A binder for this PAS domain S-box-containing protein from Methylobacteriaceae faced a mixed chemical problem. The site joined a helical stretch rich in alanine and leucine to a set of strands where nonpolar side chains lay beside charged ones. Covering such a surface means burying the greasy parts without leaving charges stranded, cut off from both water and a partner.

The target's sequence was: MPVRSEEHGPGGIAPGLLQAAVEASGEAILITSAELDEPGPRIEYANPAFTDMTGYELAEVLGRSPRFLQGPRTDRAVLDQLRASLQAGEPARGEAVNYRKDGSTYMVEWLITPVHCGDSQITHWVSAQRDVTDRRGFEDRQSLMVRELHHRVKTLSRRSRPC

The starting design, a helical minibinder of 86 residues, was: QRERLILLQILIKILLFALKRKFRRLEKGDDDGVDEIDKLIKLLEEAIKELKKEMKDVTPDGDDDDDTVDELIREAEDLIDEVRRR

Computed backbone of the complex, before any changes:
Amino acid sequence: MPVRSEEHGPGGIAPGLLQAAVEASGEAILITSAELDEPGPRIEYANPAFTDMTGYELAEVLGRSPRFLQGPRTDRAVLDQLRASLQAGEPARGEAVNYRKDGSTYMVEWLITPVHCGDSQITHWVSAQRDVTDRRGFEDRQSLMVRELHHRVKTLSRRSRPC
Amino acid sequence: QRERLILLQILIKILLFALKRKFRRLEKGDDDGVDEIDKLIKLLEEAIKELKKEMKDVTPDGDDDDDTVDELIREAEDLIDEVRRR
């Protein structure tokens, strides 16, 4: 019987294992209730990586739907696909724009999976999330470096005829 | 008891996602996270052990609810074996 509603501290698992797993994963972790109807699932647990990433304090997010992180630049089609997957009881993977508390944006990559209790009823959704904004910026810089190298090679050699 | 079973499933799902991501990057040769992969495997093995132990407490005969959990365990053990072969 779950009696730890809002205050999800030490669970029924060895506390060191949970702490170490969350720390080793490097992921922002959310656990939500199962209900998908308005206003959506309610956050029952968030780890420090989530609060650091979003800029919200734990007390500000508990009981709320994660939808509060969305905004004008969040791709609607991605959100529709997410909803369809969750309604089907399926895991969902994707990425979209989220908004931090200060209004800045980040690109979140998520995996959301159902958790069942004993008789195959979904009881919770678990989400592992990453801020992939910096990876995207790094890939753009790599792409520019490769383009510059091609330019240098092209200017060094006389244009040879294709075979 | 059921809460513990749920939490262990969540834990394994988180570890599987992290391990798959790091292993995919290692296969591309651009990740120096071998130590983190070993750490994730160690944690995953411990979580699997705890889940198997908890399953005996909740369903001593291993009934139908175990199919979802058994599949999760098998997926996790298969990934560990695949990562270790490299």

Every structure and change in binding described here was computed, and none was observed in an experiment. The binder's first helix lay along the site, and its second touched the target's helical stretch. All substitutions were in the binder, and each design was made from the running best and compared with it.

The first design changed glutamate 3 to phenylalanine, leucine 7 to arginine and isoleucine 10 to serine. For binding to the target, the combination was predicted to be very harmful. Binder Leu7 had rested on target Ile13, and binder Ile10 on target Ile31, Val115 and Val126, while position 3 only grazed the target. The variant could not be placed reliably. Putting polar side chains at two nonpolar contacts was a plausible cause, and the starting design was kept.

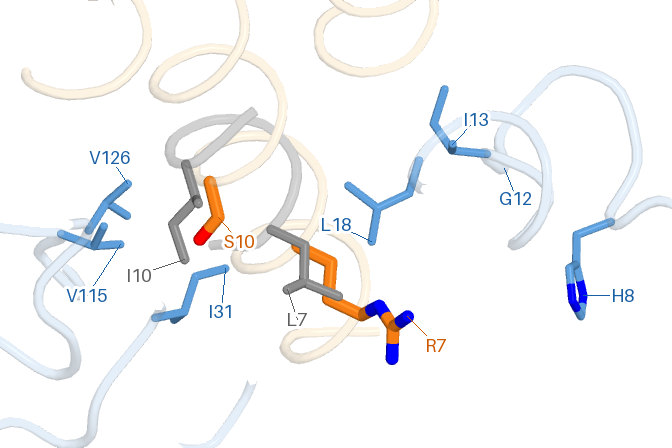
Leucine 7 to arginine and isoleucine 10 to serine near target Ile13, Ile31, Val115 and Val126, with old side chains gray, new ones orange and target residues blue. These views use one predicted model apiece and draw its polar contacts as dashes; the discussion ignores those that don't recur across predictions.

The next design changed leucine 11 to alanine and phenylalanine 17 to leucine. Its affinity was estimated to be higher than that of the running best. Binder Ala11 kept target Leu18 but let go of target Leu17. Binder Leu17 stayed on target Leu111, giving up the phenylalanine's contacts with Glu27 and Ala128, and binder Leu7 picked up target Pro15. Smaller side chains may have let the helix settle more comfortably. Both substitutions were carried forward.

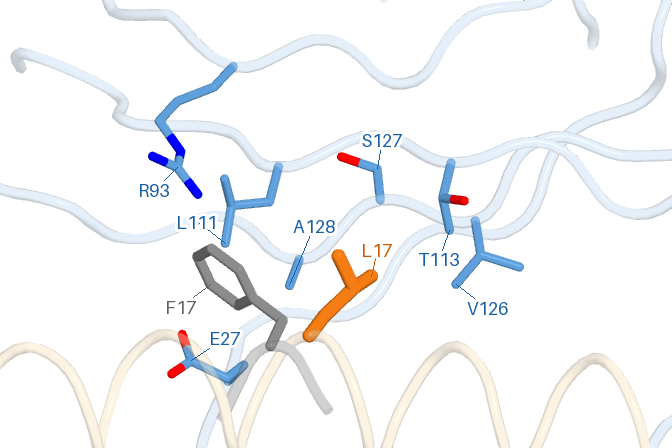
Phenylalanine 17 to leucine, with target Glu27, Leu111, Thr113 and Ala128.

Changing arginine 21 to glutamate and alanine 47 to serine was thought to leave the binder much less able to bind. Binder Arg21 had formed a salt bridge with target Glu27 while lying against Leu111 and the like-charged Arg130; binder Ala47 only brushed target Leu17. No dependable complex emerged. A glutamate facing target Glu27 would turn attraction into repulsion, which may explain why, and the pair was dropped.

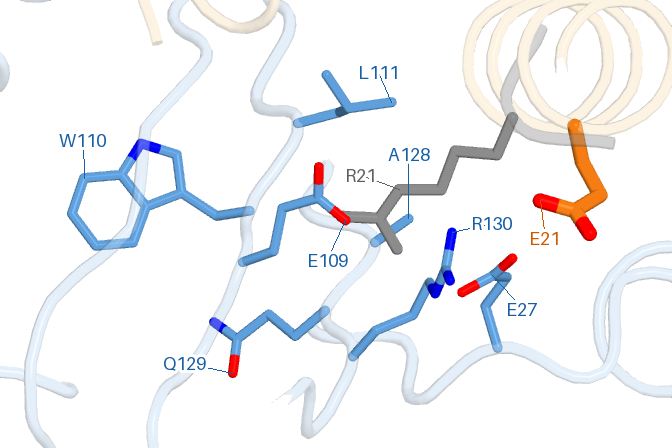
Arginine 21 to glutamate, overlaid on the earlier pose, with target Glu27, Leu111 and Arg130.

Per the model, changing leucine 15 to phenylalanine, lysine 39 to tyrosine and aspartate 64 to glutamate probably left recognition of the target intact. Binder Phe15 spread from target Ala21 onto Leu17 and Ala20, but binder Leu43 and Glu46 lost their hold on those residues. Binder Tyr39 lacked the lysine's contact with target Ala24, and position 64 stayed unengaged. Gains and losses appeared to cancel, so the running best stood.

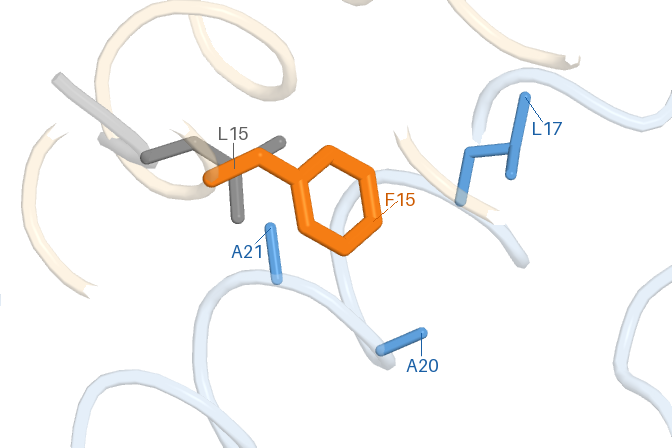
Leucine 15 to phenylalanine, with target Leu17, Ala20 and Ala21.

A design with arginine 4 to glutamate, arginine 21 to phenylalanine and aspartate 81 to lysine showed a computed gain in affinity. Binder Glu4 met target Gly12 and hydrogen-bonded to the backbone of Ala14, where the arginine had no lasting contact in the running best. Binder Phe21 gave up the salt bridge but lay across target Glu27, Glu109, Leu111, Ala128 and Arg130. A flat ring can cover the carbon portions of charged side chains without repelling them, which probably suited this patch. Binder Arg24 also paired with target Glu109, while position 81 stayed clear. The credit could not be divided, and all three substitutions were carried forward.

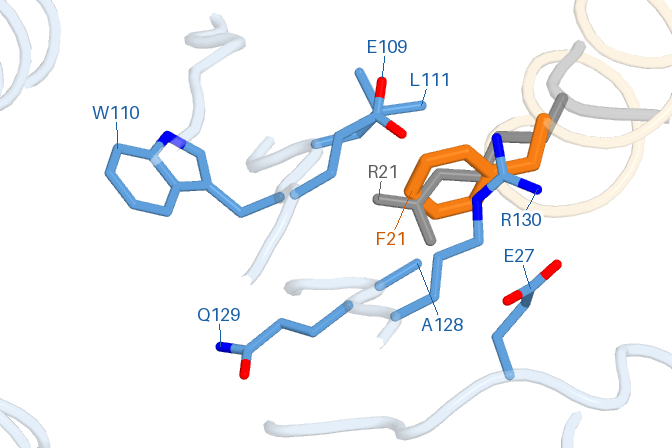
Arginine 21 to phenylalanine, with target Glu27, Glu109, Leu111, Ala128 and Arg130.

Given lysine 56 to arginine and glutamate 77 to valine, the next design was expected to fall far short of the running best. Neither original residue had held the target, yet the variant found no convincing position on it. The contacts offered no explanation, although valine is a poor helix former and might have unsettled the binder's third helix. Neither substitution was kept.

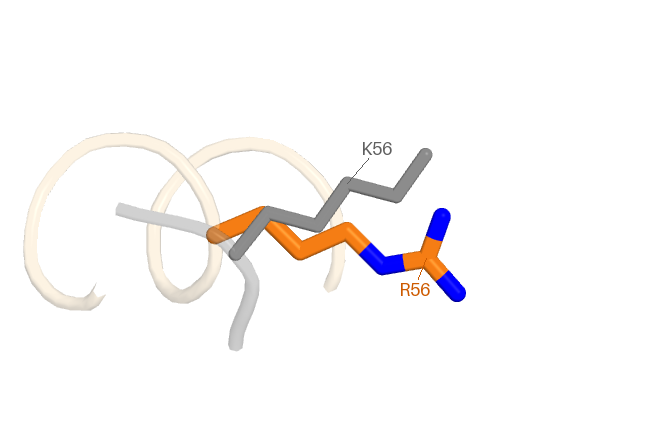
Lysine 56 to arginine, overlaid on the earlier pose, with no target residue close enough to draw.

Changing glutamate 4 to arginine and glutamine 9 to glutamate was predicted to be harmful for binding. Binder Arg4 only skimmed target Pro10 and Ala14, losing the glutamate's backbone hydrogen bond. Binder Glu9 preserved the glutamine's packing on target Val115 and its bond to the backbone of His116, while binder Ile10 slipped off target Ile31. Position 4 seemed the likelier culprit, since arginine cannot accept a hydrogen bond from a backbone amide. The design was set aside.

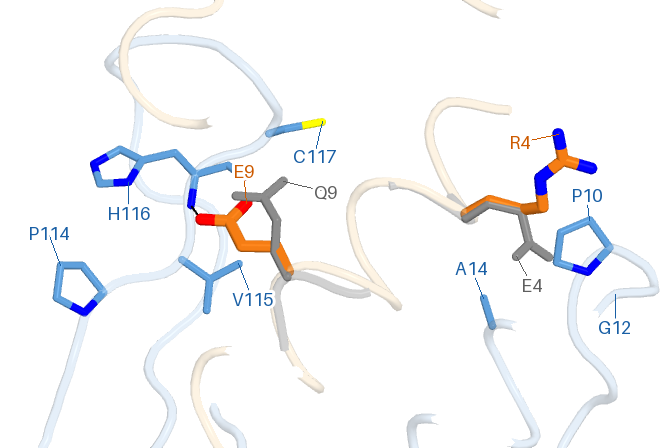
Glutamine 9 to glutamate and glutamate 4 to arginine, with target Gly12, Ala14, Val115 and His116.

With leucine 7 to phenylalanine and phenylalanine 21 to leucine, affinity was estimated to be far lower than that of the running best. Binder Phe7 left the leucine's place on target Ala14 and Pro15, and binder Leu21 retained only target Glu27 and Leu111. Binder Glu4 and Leu8 also came away from target Ala14, and binder Ile10 from target Ile31. The helix seemed to have loosened at both ends, and the pair was discarded.

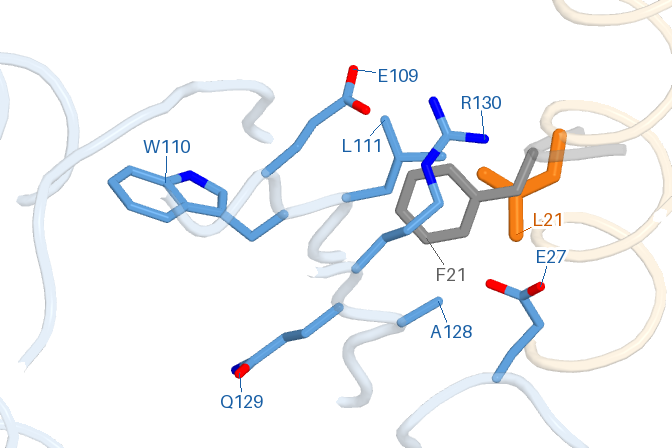
Phenylalanine 21 to leucine, with target Glu27, Glu109, Leu111, Ala128 and Arg130.

Changing isoleucine 10 to tyrosine and phenylalanine 21 to histidine was thought to leave the binder less able to bind. Binder Tyr10 kept the isoleucine's partners and added a hydrogen bond to target His124. Binder His21 bonded to target Glu27 but no longer covered Glu109 or Ala128, and binder Leu17 lost target Thr113, Val126 and Ser127. The new hydrogen bonds apparently did not repay the lost packing, so the running best remained.

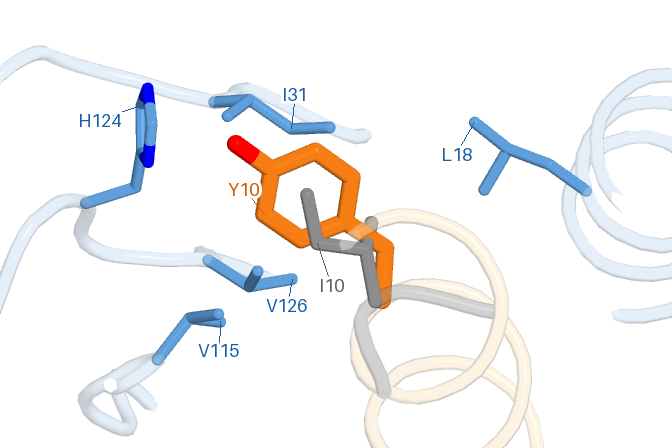
Isoleucine 10 to tyrosine, with target Leu18, Ile31, Val115, His124 and Val126.

In the model, changing arginine 2 to alanine, glutamate 46 to aspartate and glutamate 50 to alanine probably left recognition as it was. Binder position 2 lost a glancing touch on target Cys117. The shorter Asp46 and Ala50 largely withdrew from target Leu17, though binder Ala50 still met target Ile13, and binder Glu4 gained a bond to that residue's backbone. The trimmed contacts seemed peripheral, and the substitutions were not adopted.

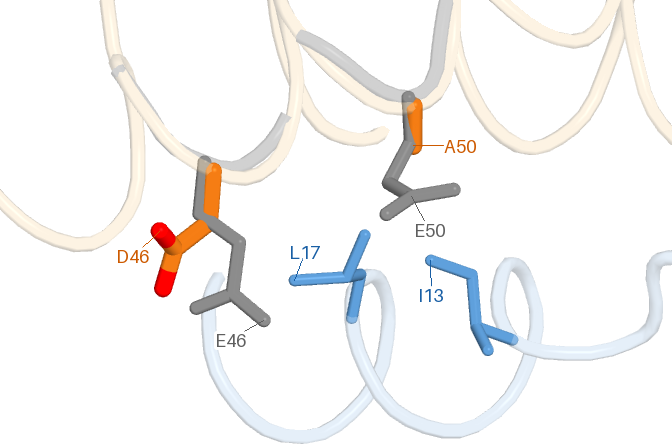
Glutamate 50 to alanine and glutamate 46 to aspartate, with target Ile13 and Leu17.

A design with isoleucine 10 to methionine and isoleucine 14 to valine brought a predicted gain in affinity. Binder Met10 kept target Leu18, Ile31, Val115 and Val126 and extended to His124, while the smaller Val14 still reached target Ala21, Val22 and Ile29. Binder Glu4 added a bond to the backbone of target Ile13, and binder Ile6 met target Cys117. Tyrosine had also reached target His124, so any advantage of methionine may have lain in filling the space flexibly. Both substitutions were carried forward, their separate effects unknown.

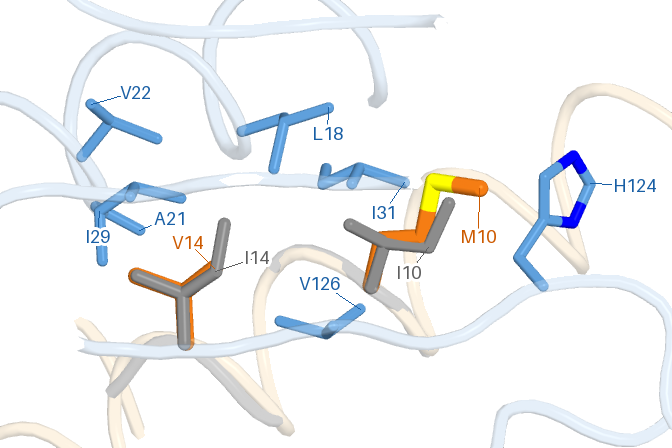
Isoleucine 14 to valine and isoleucine 10 to methionine, with target Leu18, Val22, Ile29, Ile31 and His124.

Given arginine 24 to aspartate, aspartate 31 to proline and leucine 43 to lysine, the variant was expected to roughly equal the running best. Binder Arg24 had paired with target Glu109 while sitting near Arg93; the aspartate paired with target Arg93 instead. With both charges on offer, either sign could apparently find a partner. Binder Lys43 had a looser contact with target Ala20, and position 31 made none. The running best was retained.

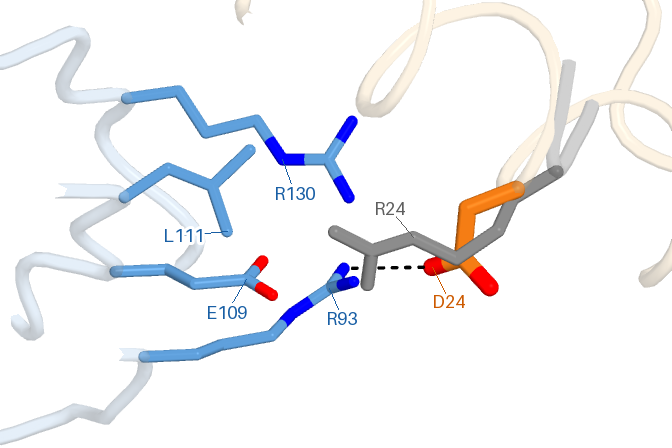
Arginine 24 to aspartate, with target Arg93 and Glu109.

Changing lysine 52 to valine and aspartate 70 to isoleucine was predicted to be very harmful for binding. Neither original residue had a stable target contact, so the interface did not explain why the variant lacked a credible pose. Replacing charged residues with branched, nonpolar ones may have disturbed the binder's own helices. The pair was dropped.

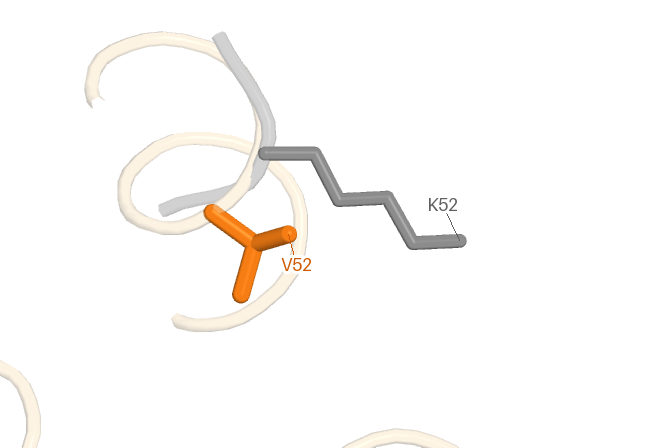
Lysine 52 to valine, overlaid on the earlier pose, with no target residue in drawing range.

With leucine 7 to phenylalanine, methionine 10 to arginine and leucine 40 to isoleucine, affinity was estimated to be far below that of the running best. The original residues had rested, respectively, on target Ala14 and Pro15, the cluster around Ile31, and Ala24. No reliable arrangement replaced them. Arginine would bring a charge into a largely nonpolar cluster, and Phe7 had fitted poorly before, so either could have been responsible. None was kept.

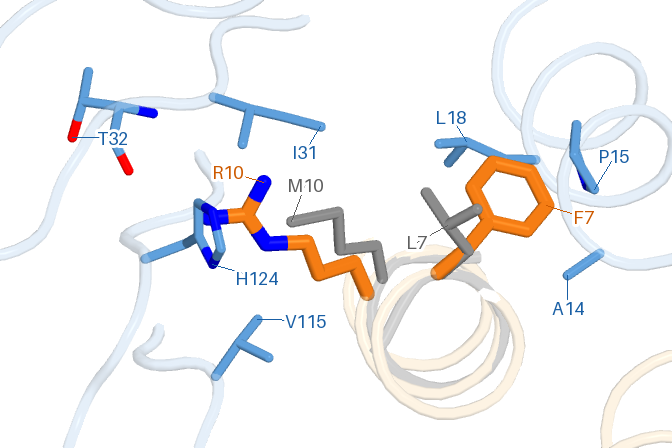
Methionine 10 to arginine and leucine 7 to phenylalanine, overlaid on the earlier pose, with target Ala14, Pro15, Ile31 and Val115.

Changing glutamate 3 to glycine and lysine 56 to arginine was thought to leave the binder about as able to bind. Neither position engaged the target before or after, though binder Glu4 lost its bond to target Ile13. That Arg56 was tolerated here pointed suspicion at Val77, its earlier companion. The running best stayed in place.

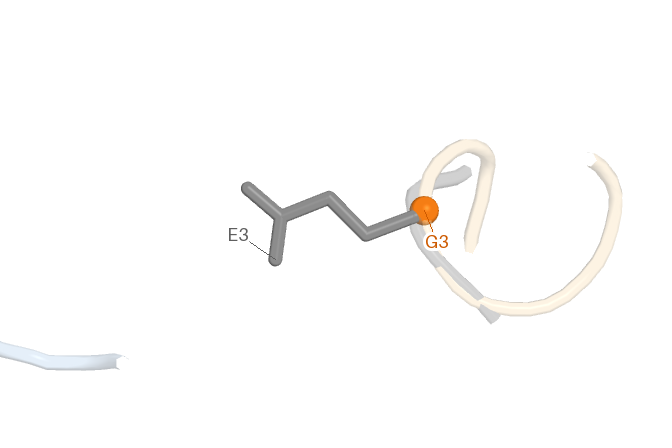
Glutamate 3 to glycine, with no target residue near enough to show.

Per the model, changing methionine 55 to leucine and glutamate 77 to valine probably impaired recognition severely. Both original residues lacked steady target contacts, and the variant could not be positioned with confidence. Val77 had again accompanied a large predicted loss, suggesting an effect on the binder's fold, although it was never tried alone. The design was discarded.

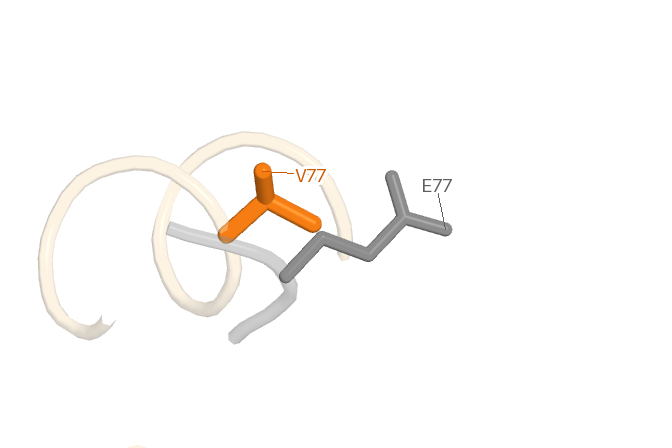
Glutamate 77 to valine, with no target residue close enough to draw.

A design with aspartate 64 to histidine and aspartate 65 to glutamate showed essentially no computed change in affinity. Binder position 64 lost its faint contact with target Gly118 and Asp119. Binder Glu65 gave up the aspartate's bond to the backbone of target Gly118 and merely brushed Asp119. Exposed bonds compete with water, so this one may have been worth little. The substitutions were not carried forward.

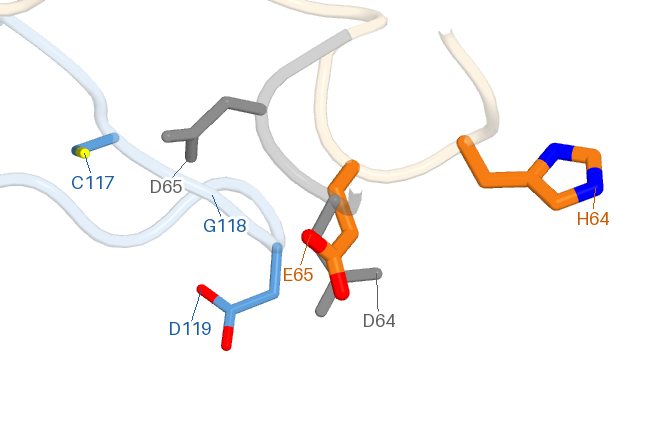
Aspartate 65 to glutamate and aspartate 64 to histidine, with target Cys117, Gly118 and Asp119.

Given glutamate 4 to tyrosine, leucine 15 to phenylalanine and threonine 68 to tyrosine, the variant was expected to fall short of the running best. Binder Tyr4 kept the backbone bond to target Ile13 but lost that to Ala14. Binder Phe15 met only target Ala21, as leucine had, and binder Tyr68 added target Ser120 to His116. Meanwhile, the second helix lost contacts with target Leu17, Ala20 and Ala24. Phe15 had accompanied a similar retreat without a net predicted cost, so the missing bond may have mattered. The design was not kept.

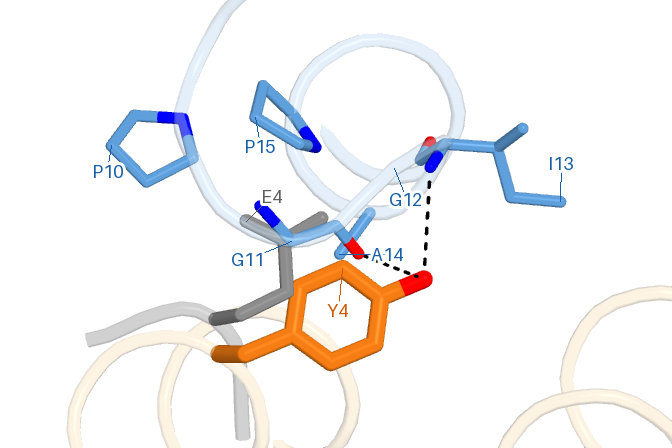
Glutamate 4 to tyrosine, with target Gly12, Ile13 and Ala14.

The best design overall was the one that introduced Met10 and Val14, inheriting Glu4, Ala11, Leu17, Phe21 and Lys81. It was predicted to bind far better than the starting design, with a confidently modelled interface.

Its sequence was: QREELILLQMAIKVLLLALKFKFRRLEKGDDDGVDEIDKLIKLLEEAIKELKKEMKDVTPDGDDDDDTVDELIREAEDLIKEVRRR

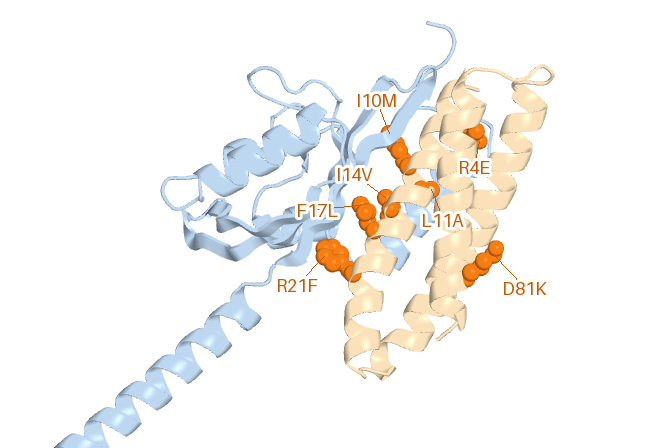
The final complex, with the target pale blue, the binder pale orange and side chains that differ from the start as orange spheres.

The predictions favored an interface carried by the binder's first helix, with nonpolar side chains of fitting size. These were leucine at 7 against target Ala14 and Pro15, flexible methionine at 10 in the cluster around target Ile31 and Val126, small alanine and valine at 11 and 14, and leucine at 17 near target Leu111. At the ends, they favored glutamate at 4 bonding to the target's backbone and phenylalanine at 21 spanning the patch between target Glu27 and Arg130. Position 24 accepted either charge, and several outer contacts of the other helices appeared dispensable.

Although substitutions were always tried in groups, the predictions argued against arginine or phenylalanine at 7, serine, arginine or tyrosine at 10, and replacing Glu4 or Phe21 with the alternatives tried. They also argued against swapping charged helical residues away from the interface for valine or isoleucine.